The target is the DUF4186 domain-containing protein from Methanococcus maripaludis.

Target sequence: MDISDYKKYKEIYKKLMKSEFRAKFQLNNQDKEYIKNKGINKIQNHAFEFLNTRIKPGFIKNDGKQTPMKGHPVFIAQHATATCCRGCIQKWHKFPKNKELTDEEVEYLVGLVMFWINIQMMD

Starting minibinder: MSYKEVLYAAVEELRRAKREGASREELRALVDQILWMMYALSEGRDPSIERRLSPEERAELDAAMAEVSSRLLEEGFERIVAELE

Co-folded model of the target and the binder:
């Protein structure tokens, strides 16, 4: 992880952790074992694919109700980092809803999701 | 039938529909149904499900949902139906 990327994710992480709702999300031992068995690189690819297919579009039917709160560890990370829906992304990350995310914006959000996951794996 | 079994049955229906030549719109509907089912089972749509499950049943269901989500991606279903948007 690049030093400059680490610093910006750390700043956003601090803000997210001030929210009781965001701060309560954790990976349990089952989630961590799933990540270890798949490998962190596969999980990063899943994170990219989920965001690229479910979040990137400019119009999303049922925005705010499409990312499960349990199951795949990426979904848990999305709720913790406010990357679970376009409304949350606009509020927390300032990327406008009703406009397709750019590839750079998707990569930023994937990086943040993976930053959070890496912190959880250190615990 | 457990929630885990219902979820896997829905995935098998999707796989069968693809083998039988279902349209992309039909496949999208089946994928959407599975995604909504997982959202409900994760307490996103129907929080009362948590009250019906033992901790062991919850853990098994969560593991199943993780694997189903990964399989839908790896088998290309999410990409196929996303391209219809």
């Amino acid at each position: 992880m690049d030093i400059s990327d680490y610093k910006k994710y750390k700043e956003i992480y601090k803000k997210l952790m001030k929210s009781e709702f965001r701060a309560k999300f954790q990976l349990n031992n089952q989630d961590k074992e799933y990540i270890k068995n798949k490998g962190i690189n596969k999980i990063q690819n899943h994170a990219f694919e989920f965001l690229n297919t479910r979040i990137k579009p400019g119009f999303i039917k049922n925005d705010g109700k499409q990312t499960p709160m349990k199951g795949h560890p990426v979904f848990i990370a999305q709720h913790a980092t406010a990357t679970c829906c376009r409304g949350c992304i606009q509020k927390w990350h300032k990327f406008p809803k009703n406009k397709e995310l750019t590839d750079e914006e998707v990569e930023y959000l994937v990086g943040l999701v993976m930053f959070w996951i890496n912190i959880q794996m250190m615990d | 039938m457990s929630y885990k079994e219902v979820l896997y049955a829905a995935v098998e229906e999707l796989r069968r529909a693809k083998r039988e030549g279902a349209s992309r719109e039909e496949l999208r509907a089946l994928v959407d149904q599975i995604l909504w089912m997982m959202y409900a089972l994760s307490e996103g749509r129907d929080p009362s499900i948590e009250r019906r499950l033992s901790p062991e049943e919850r853990a098994e269901l969560d593991a199943a949902m993780a694997e189903v989500s990964s399989r839908l991606l790896e088998e290309g279903f999410e990409r196929i139906v996303a391209e219809l948007e």

All structures and binding effects here are computed, and it would take experiments to confirm them.

The first round makes four swaps in the binder: M38F, S42G, A66T and S70I. Met38 grazes the target's Pro68, while Ser42 lies along its Pro68 to Lys70 loop and hydrogen bonds to the Met69 backbone. Ala66 rests on target Tyr34, Gly71 and His72, and Ser70 hydrogen bonds to that same tyrosine and histidine. The variant's predicted affinity falls sharply, so the start remains the running best. No reliable pose emerges. Losing both serine hydroxyls may hurt, but no single swap can be blamed.

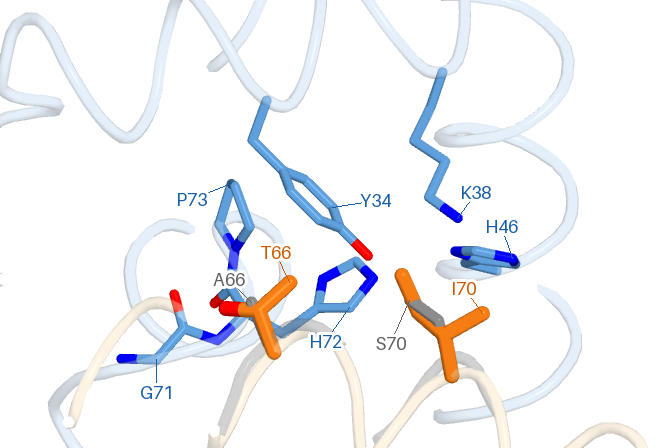
S70I and A66T overlaid on the earlier pose near target Tyr34, Gly71 and His72, with old side chains gray, new ones orange and target residues blue. Dashes in these pictures mark polar contacts in a single prediction; a bond that most other predictions lack is treated as absent in the text.

Next, D62E lengthens an acid in the binder's helix 4 that leans on the target's Lys70. The complex is likely far looser than with the running best. The model cannot place this variant with confidence, but since the charge is unchanged, the extra length may be the problem.

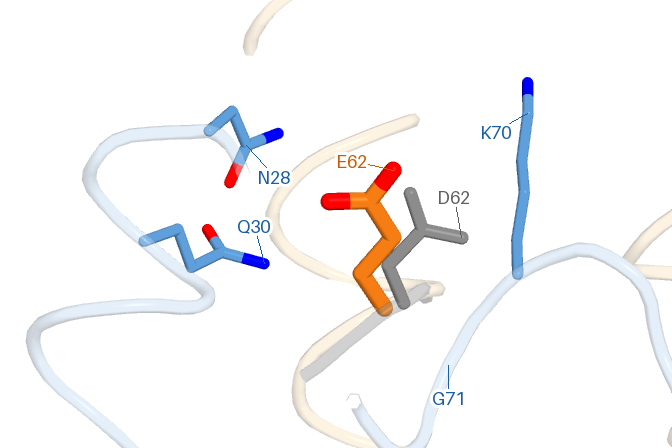
D62E overlaid on the earlier pose, near target Gln30, Lys70 and Gly71.

A66Y puts a large ring on helix 4, where only a methyl group meets target Tyr34, Gly71 and His72. All told, the variant is predicted to bind much more strongly, and it becomes the running best. Tyr66 keeps those neighbors, reaches target Gln30 and Pro73, and hydrogen bonds to Asp31. The ring probably fills space that alanine left empty. Contacts shift elsewhere too, with the binder's Asp32 and Leu35 now engaging target Arg54.

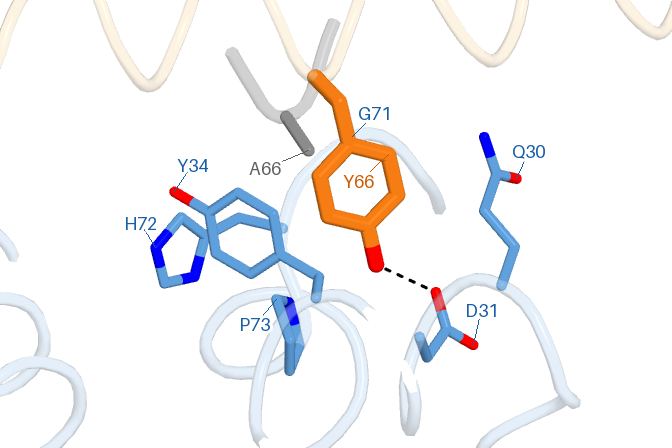
A66Y among target Gln30, Asp31, Tyr34, Gly71, His72 and Pro73.

Round four combines L35Q, D62N, Y66N and E85L. Binder Leu35 touches target Arg54, Asp62 forms a salt bridge with target Lys70, Tyr66 fills its new niche, and Glu85 has no lasting partner. The variant shows greatly reduced binding in the model and is dropped. It has no dependable pose, though removing a ring, a charge and a hydrophobic contact together could plausibly explain the loss.

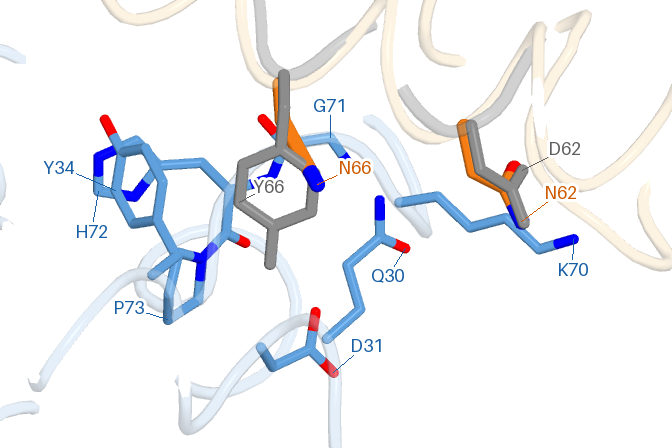
Y66N and D62N overlaid on the earlier pose, near target Asp31, Tyr34 and Lys70.

L73V shortens a helix 4 leucine nestled against the target's His46, Glu49 and Phe50. The computed verdict is strongly destabilizing for binding. Valine touches the same residues, so its contacts alone do not explain the drop. Its shorter, beta-branched shape may seat the helix differently, as binder Ser70 trades its hydrogen bond to target Tyr34 for one to Lys38.

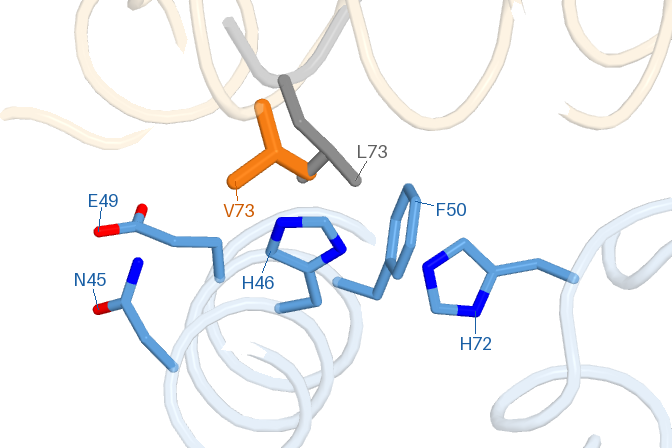
L73V beside target His46, Glu49 and Phe50.

Y66W enlarges the binder ring that sits by target Tyr34 and hydrogen bonds to Asp31. Checked in silico, it looks like a major downgrade. Tryptophan keeps the same neighbors without that bond, and binder Ser69 and Ser70 lose contacts with target His72 and Tyr34, respectively. The double ring may be too bulky for the helix to settle.

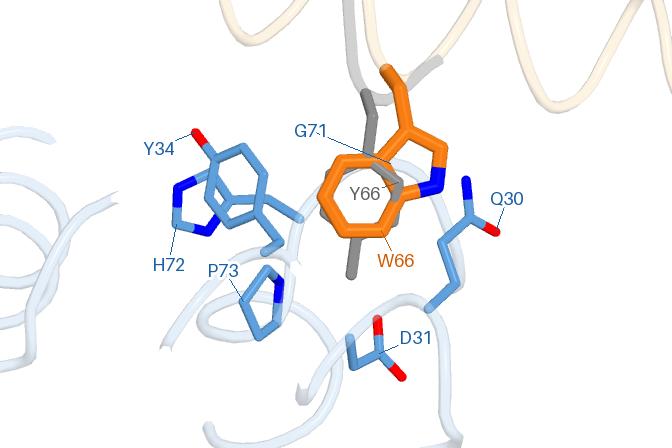
Y66W among target Gln30, Asp31, Tyr34 and His72.

Over on the binder's helix 2, D32W replaces the aspartate that pairs with target Arg54. Predicted affinity drops steeply, and no trustworthy pose is found. A bulky neutral ring cannot make the salt bridge, and it may also crowd the site.

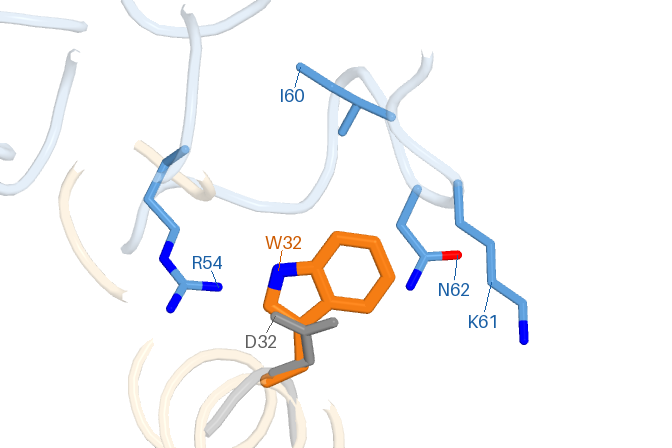
D32W overlaid on the earlier pose, near target Arg54, Ile60 and Asn62.

Y39P changes a helix 2 tyrosine lying against target Lys65 and Pro68. The modelled complex is likely much looser than with the running best, and its arrangement is uncertain. Proline removes the ring and lacks the backbone NH that a helix uses, so both packing and fold may suffer.

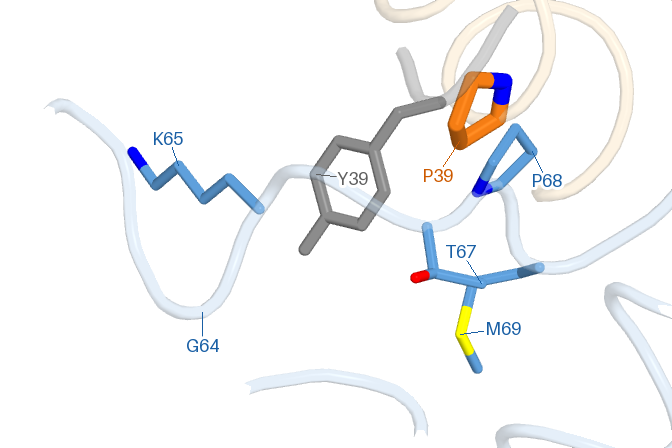
Y39P beside target Gly64, Lys65 and Pro68.

Y66V puts a small branched side chain where the binder's tyrosine spans target Gln30, Asp31, Tyr34 and the Gly71 to Pro73 stretch. Overall, the variant is expected to bind far more weakly. There is no firm pose to inspect, but valine is probably too short to cover that surface.

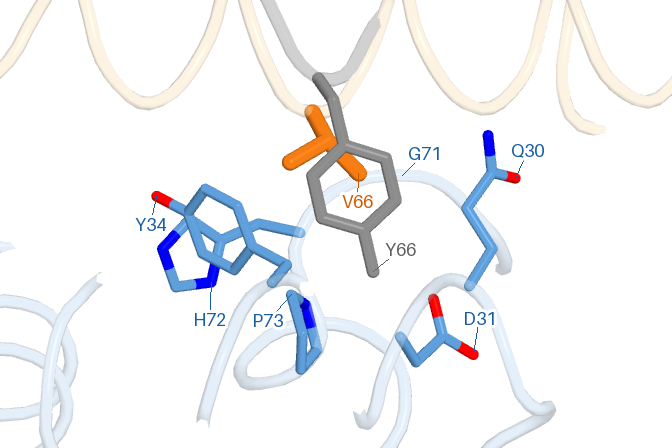
Y66V among target Gln30, Asp31, Tyr34 and Pro73.

L73S places a small polar residue where the binder's leucine meets target His46, Glu49 and Phe50. The variant shows much poorer predicted binding, with no convincing pose. Taken with the valine result, this suggests that the patch needs leucine's reach and hydrophobic bulk.

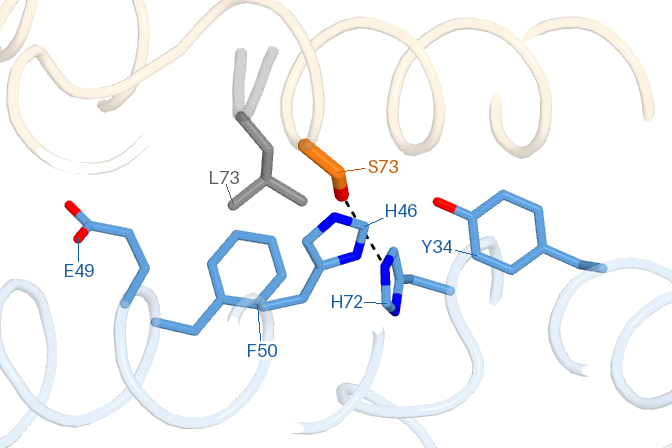
L73S beside target His46, Glu49 and Phe50.

Round eleven brings V31Y, D32N, Y66K and E78W. Binder Val31 brushes target Arg54, with which Asp32 and Glu78 both form salt bridges. Glu78 also contacts target Phe50 and Thr53, while Tyr66 occupies the niche by Tyr34. The computed verdict is heavily destabilizing, and no clear pose forms. Losing the ring and both acidic partners of Arg54 could each contribute.

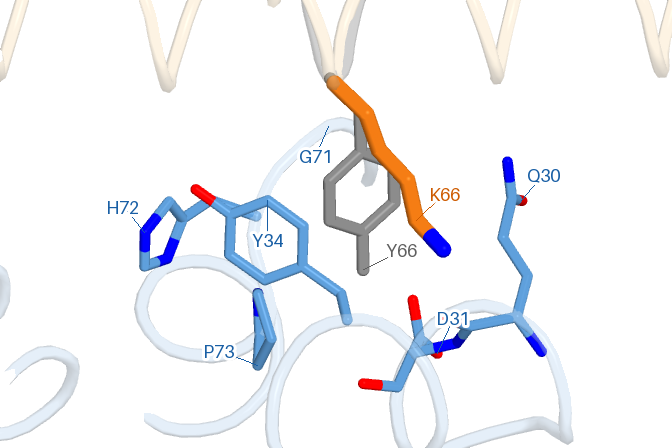
Y66K overlaid on the earlier pose, near target Asp31, Tyr34 and His72.

Y66T, L73V, E78I and V81L come next. They alter the binder's ring by target Tyr34, its leucine on Phe50, its loop acid paired with Arg54, and a valine that skims Thr53 and Arg54. In silico this looks like a downgrade, so the running best still carries only A66Y. Thr66 hydrogen bonds to the target's Gly71 backbone but covers less surface. Val73 loses target Phe50, Ile78 lies against Glu49, Phe50 and Thr53, and Leu81 finds no steady partner. Thinner packing may be responsible. The loss is milder than with L73V alone, so the effects apparently depend on context.

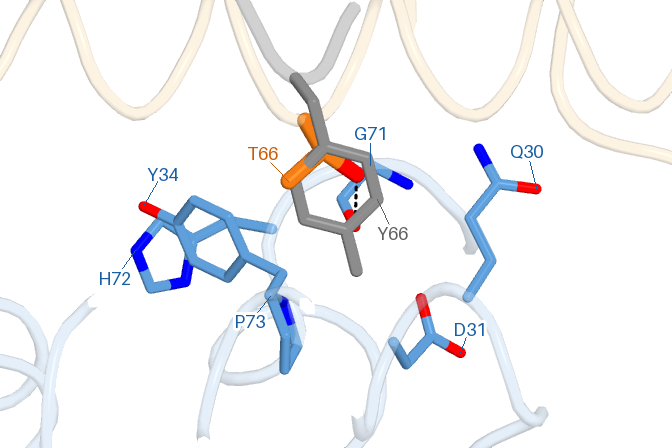
Y66T among target Asp31, Tyr34 and Gly71.

Another set combines W36M, Y66F, E78V and E85Y. Binder Trp36 only grazes target Lys65, Tyr66 hydrogen bonds to Asp31, Glu78 pairs with Arg54, and Glu85 makes no stable contact. Predicted affinity increases, and all four swaps join the running best. Met36 touches target Asn62, and Phe66 keeps the tyrosine's neighbors except Asp31. Val78 rests on target Glu49 and Phe50, retaining a backbone hydrogen bond to Thr53, while Tyr85 stays unengaged. Binder Tyr39 also gains a hydrogen bond to the target's Gly64 backbone. No swap can take sole credit, but the hydroxyl at 66 and the charge at 78 seem dispensable in this combination.

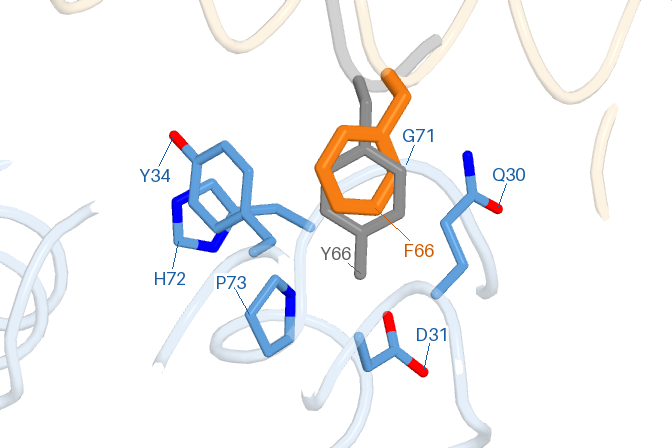
Y66F among target Gln30, Tyr34, Gly71, His72 and Pro73.

L35E introduces an acid where a helix 2 leucine leans on target Arg54. The computed complex is likely far looser than with the running best. Glu35 does form a salt bridge with Arg54, but binder Met36 leaves target Asn62, Val78 leaves Phe50, and Tyr39 loses its bond to Gly64. The ion pair probably cannot repay the cost of putting a charge in partly hydrophobic surroundings.

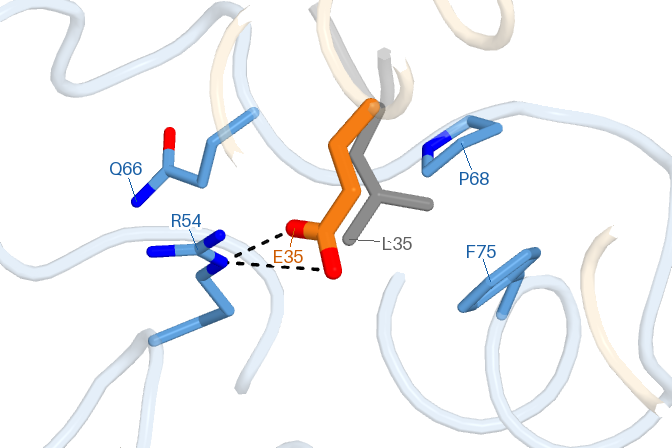
L35E beside target Arg54, Pro68 and Phe75.

E74D shortens the helix 4 acid that forms a salt bridge with target Lys38. All told, the variant is predicted to bind much more weakly. Asp74 keeps the bridge and adds a hydrogen bond to target His46, yet the neighboring binder Leu73 comes away from Glu49 and Phe50. The shorter side chain may satisfy its polar partners at the expense of that packing.

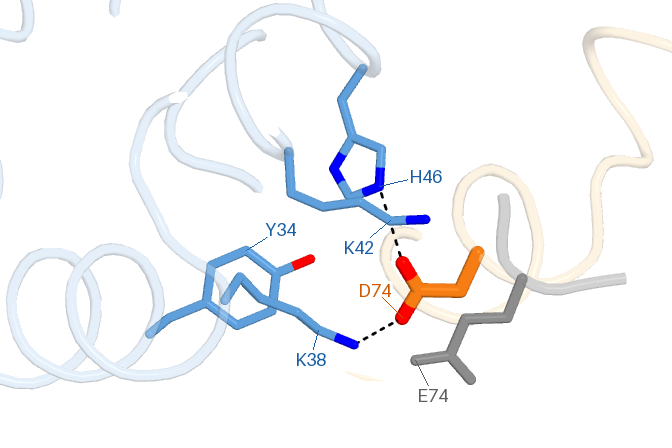
E74D beside target Tyr34, Lys38 and His46.

M65E exchanges a helix 4 methionine, which lies against target Lys70, for an acid. The variant shows sharply reduced binding in the model and yields no reliable pose. An acid beside a lysine sounds attractive, but lysine also has a long hydrocarbon stem, which methionine may suit better.

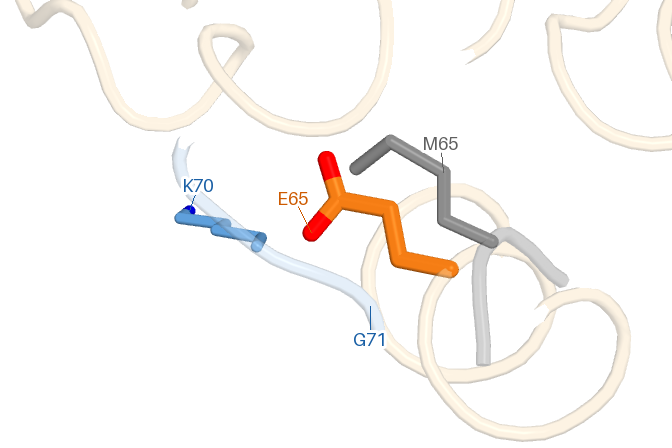
M65E overlaid on the earlier pose, near target Lys70 and Gly71.

Y39D replaces the binder tyrosine that covers target Lys65 and Pro68 and bonds to the Gly64 backbone. The predicted verdict is strongly destabilizing, leaving the running best unchanged. Asp39 still touches target Pro68 and bonds to the Met69 backbone, but the Gly64 and Lys65 contacts vanish, as does binder Ser42's own bond to Met69. As with proline, the loop probably misses the broad ring.

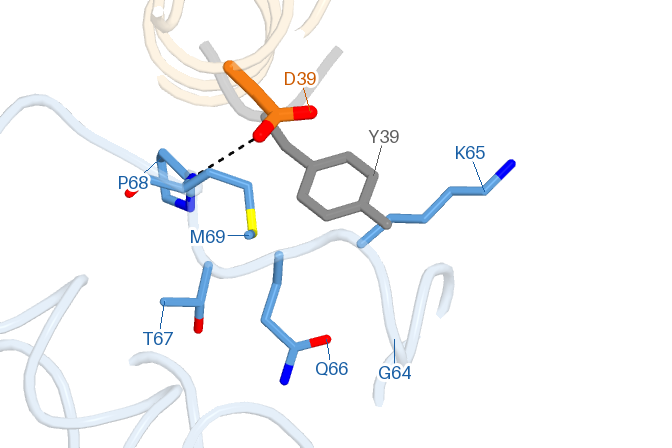
Y39D beside target Gly64, Lys65, Pro68 and Met69.

L35F puts an aromatic ring in place of the binder leucine that touches target Arg54. Checked in silico, it looks like an upgrade and becomes the running best. Phe35 keeps Arg54 and reaches target Phe50, Pro68 and Phe75. Filling this hydrophobic patch likely outweighs the lost salt bridge between binder Asp62 and target Lys70, a reading that also fits glutamate's poor showing here.

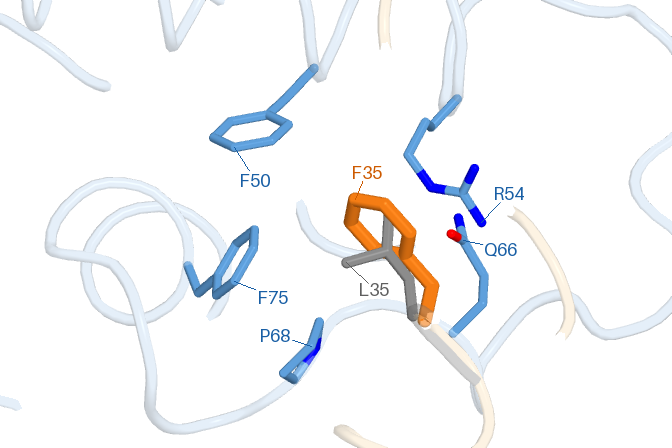
L35F among target Phe50, Arg54, Pro68 and Phe75.

The best design overall carries L35F, W36M, A66F, E78V and E85Y, and is predicted to bind far better than the start, with a confidently modelled interface.

Its sequence: MSYKEVLYAAVEELRRAKREGASREELRALVDQIFMMMYALSEGRDPSIERRLSPEERAELDAAMFEVSSRLLEEGFVRIVAELY

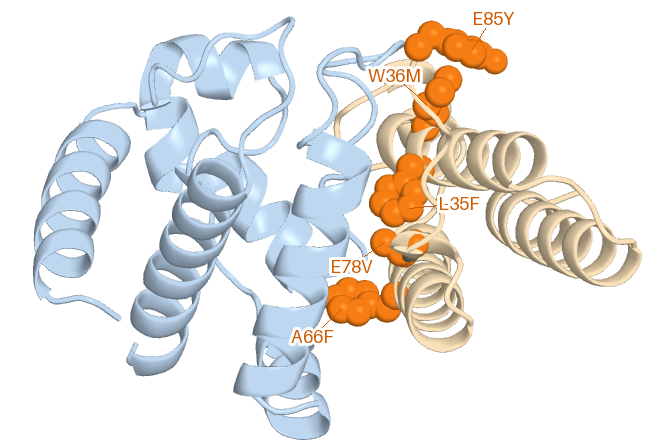
The whole final complex, with the target pale blue, the binder pale orange and side chains that differ from the start as orange spheres.

For this target, the predictions favor a binder with well-fitted aromatic rings. Position 66 does best with tyrosine or phenylalanine against target Gln30, Tyr34, Gly71 and His72. Position 35 favors phenylalanine by target Phe50, Pro68 and Phe75, and position 39 favors tyrosine along the Gly64 to Pro68 loop.

Around those rings, the models favor keeping binder Leu73 on target His46, Glu49 and Phe50, and binder Met65 and Asp62 against target Lys70. The binder's Asp32 and Glu74 supply salt bridges to target Arg54 and Lys38, respectively. Its Ser42 and Ser70 add hydrogen bonds, and Met36 and Val78 add packing, though none of these is tested alone.

The predictions argue against acids at binder positions 35, 39 and 65, even with a positive target residue nearby. They also disfavor proline at 39, tryptophan at 32 or 66, and small side chains at 66 or 73. Length appears to count as well as charge, since exchanging aspartate and glutamate at 62 or 74 is enough to weaken predicted binding sharply.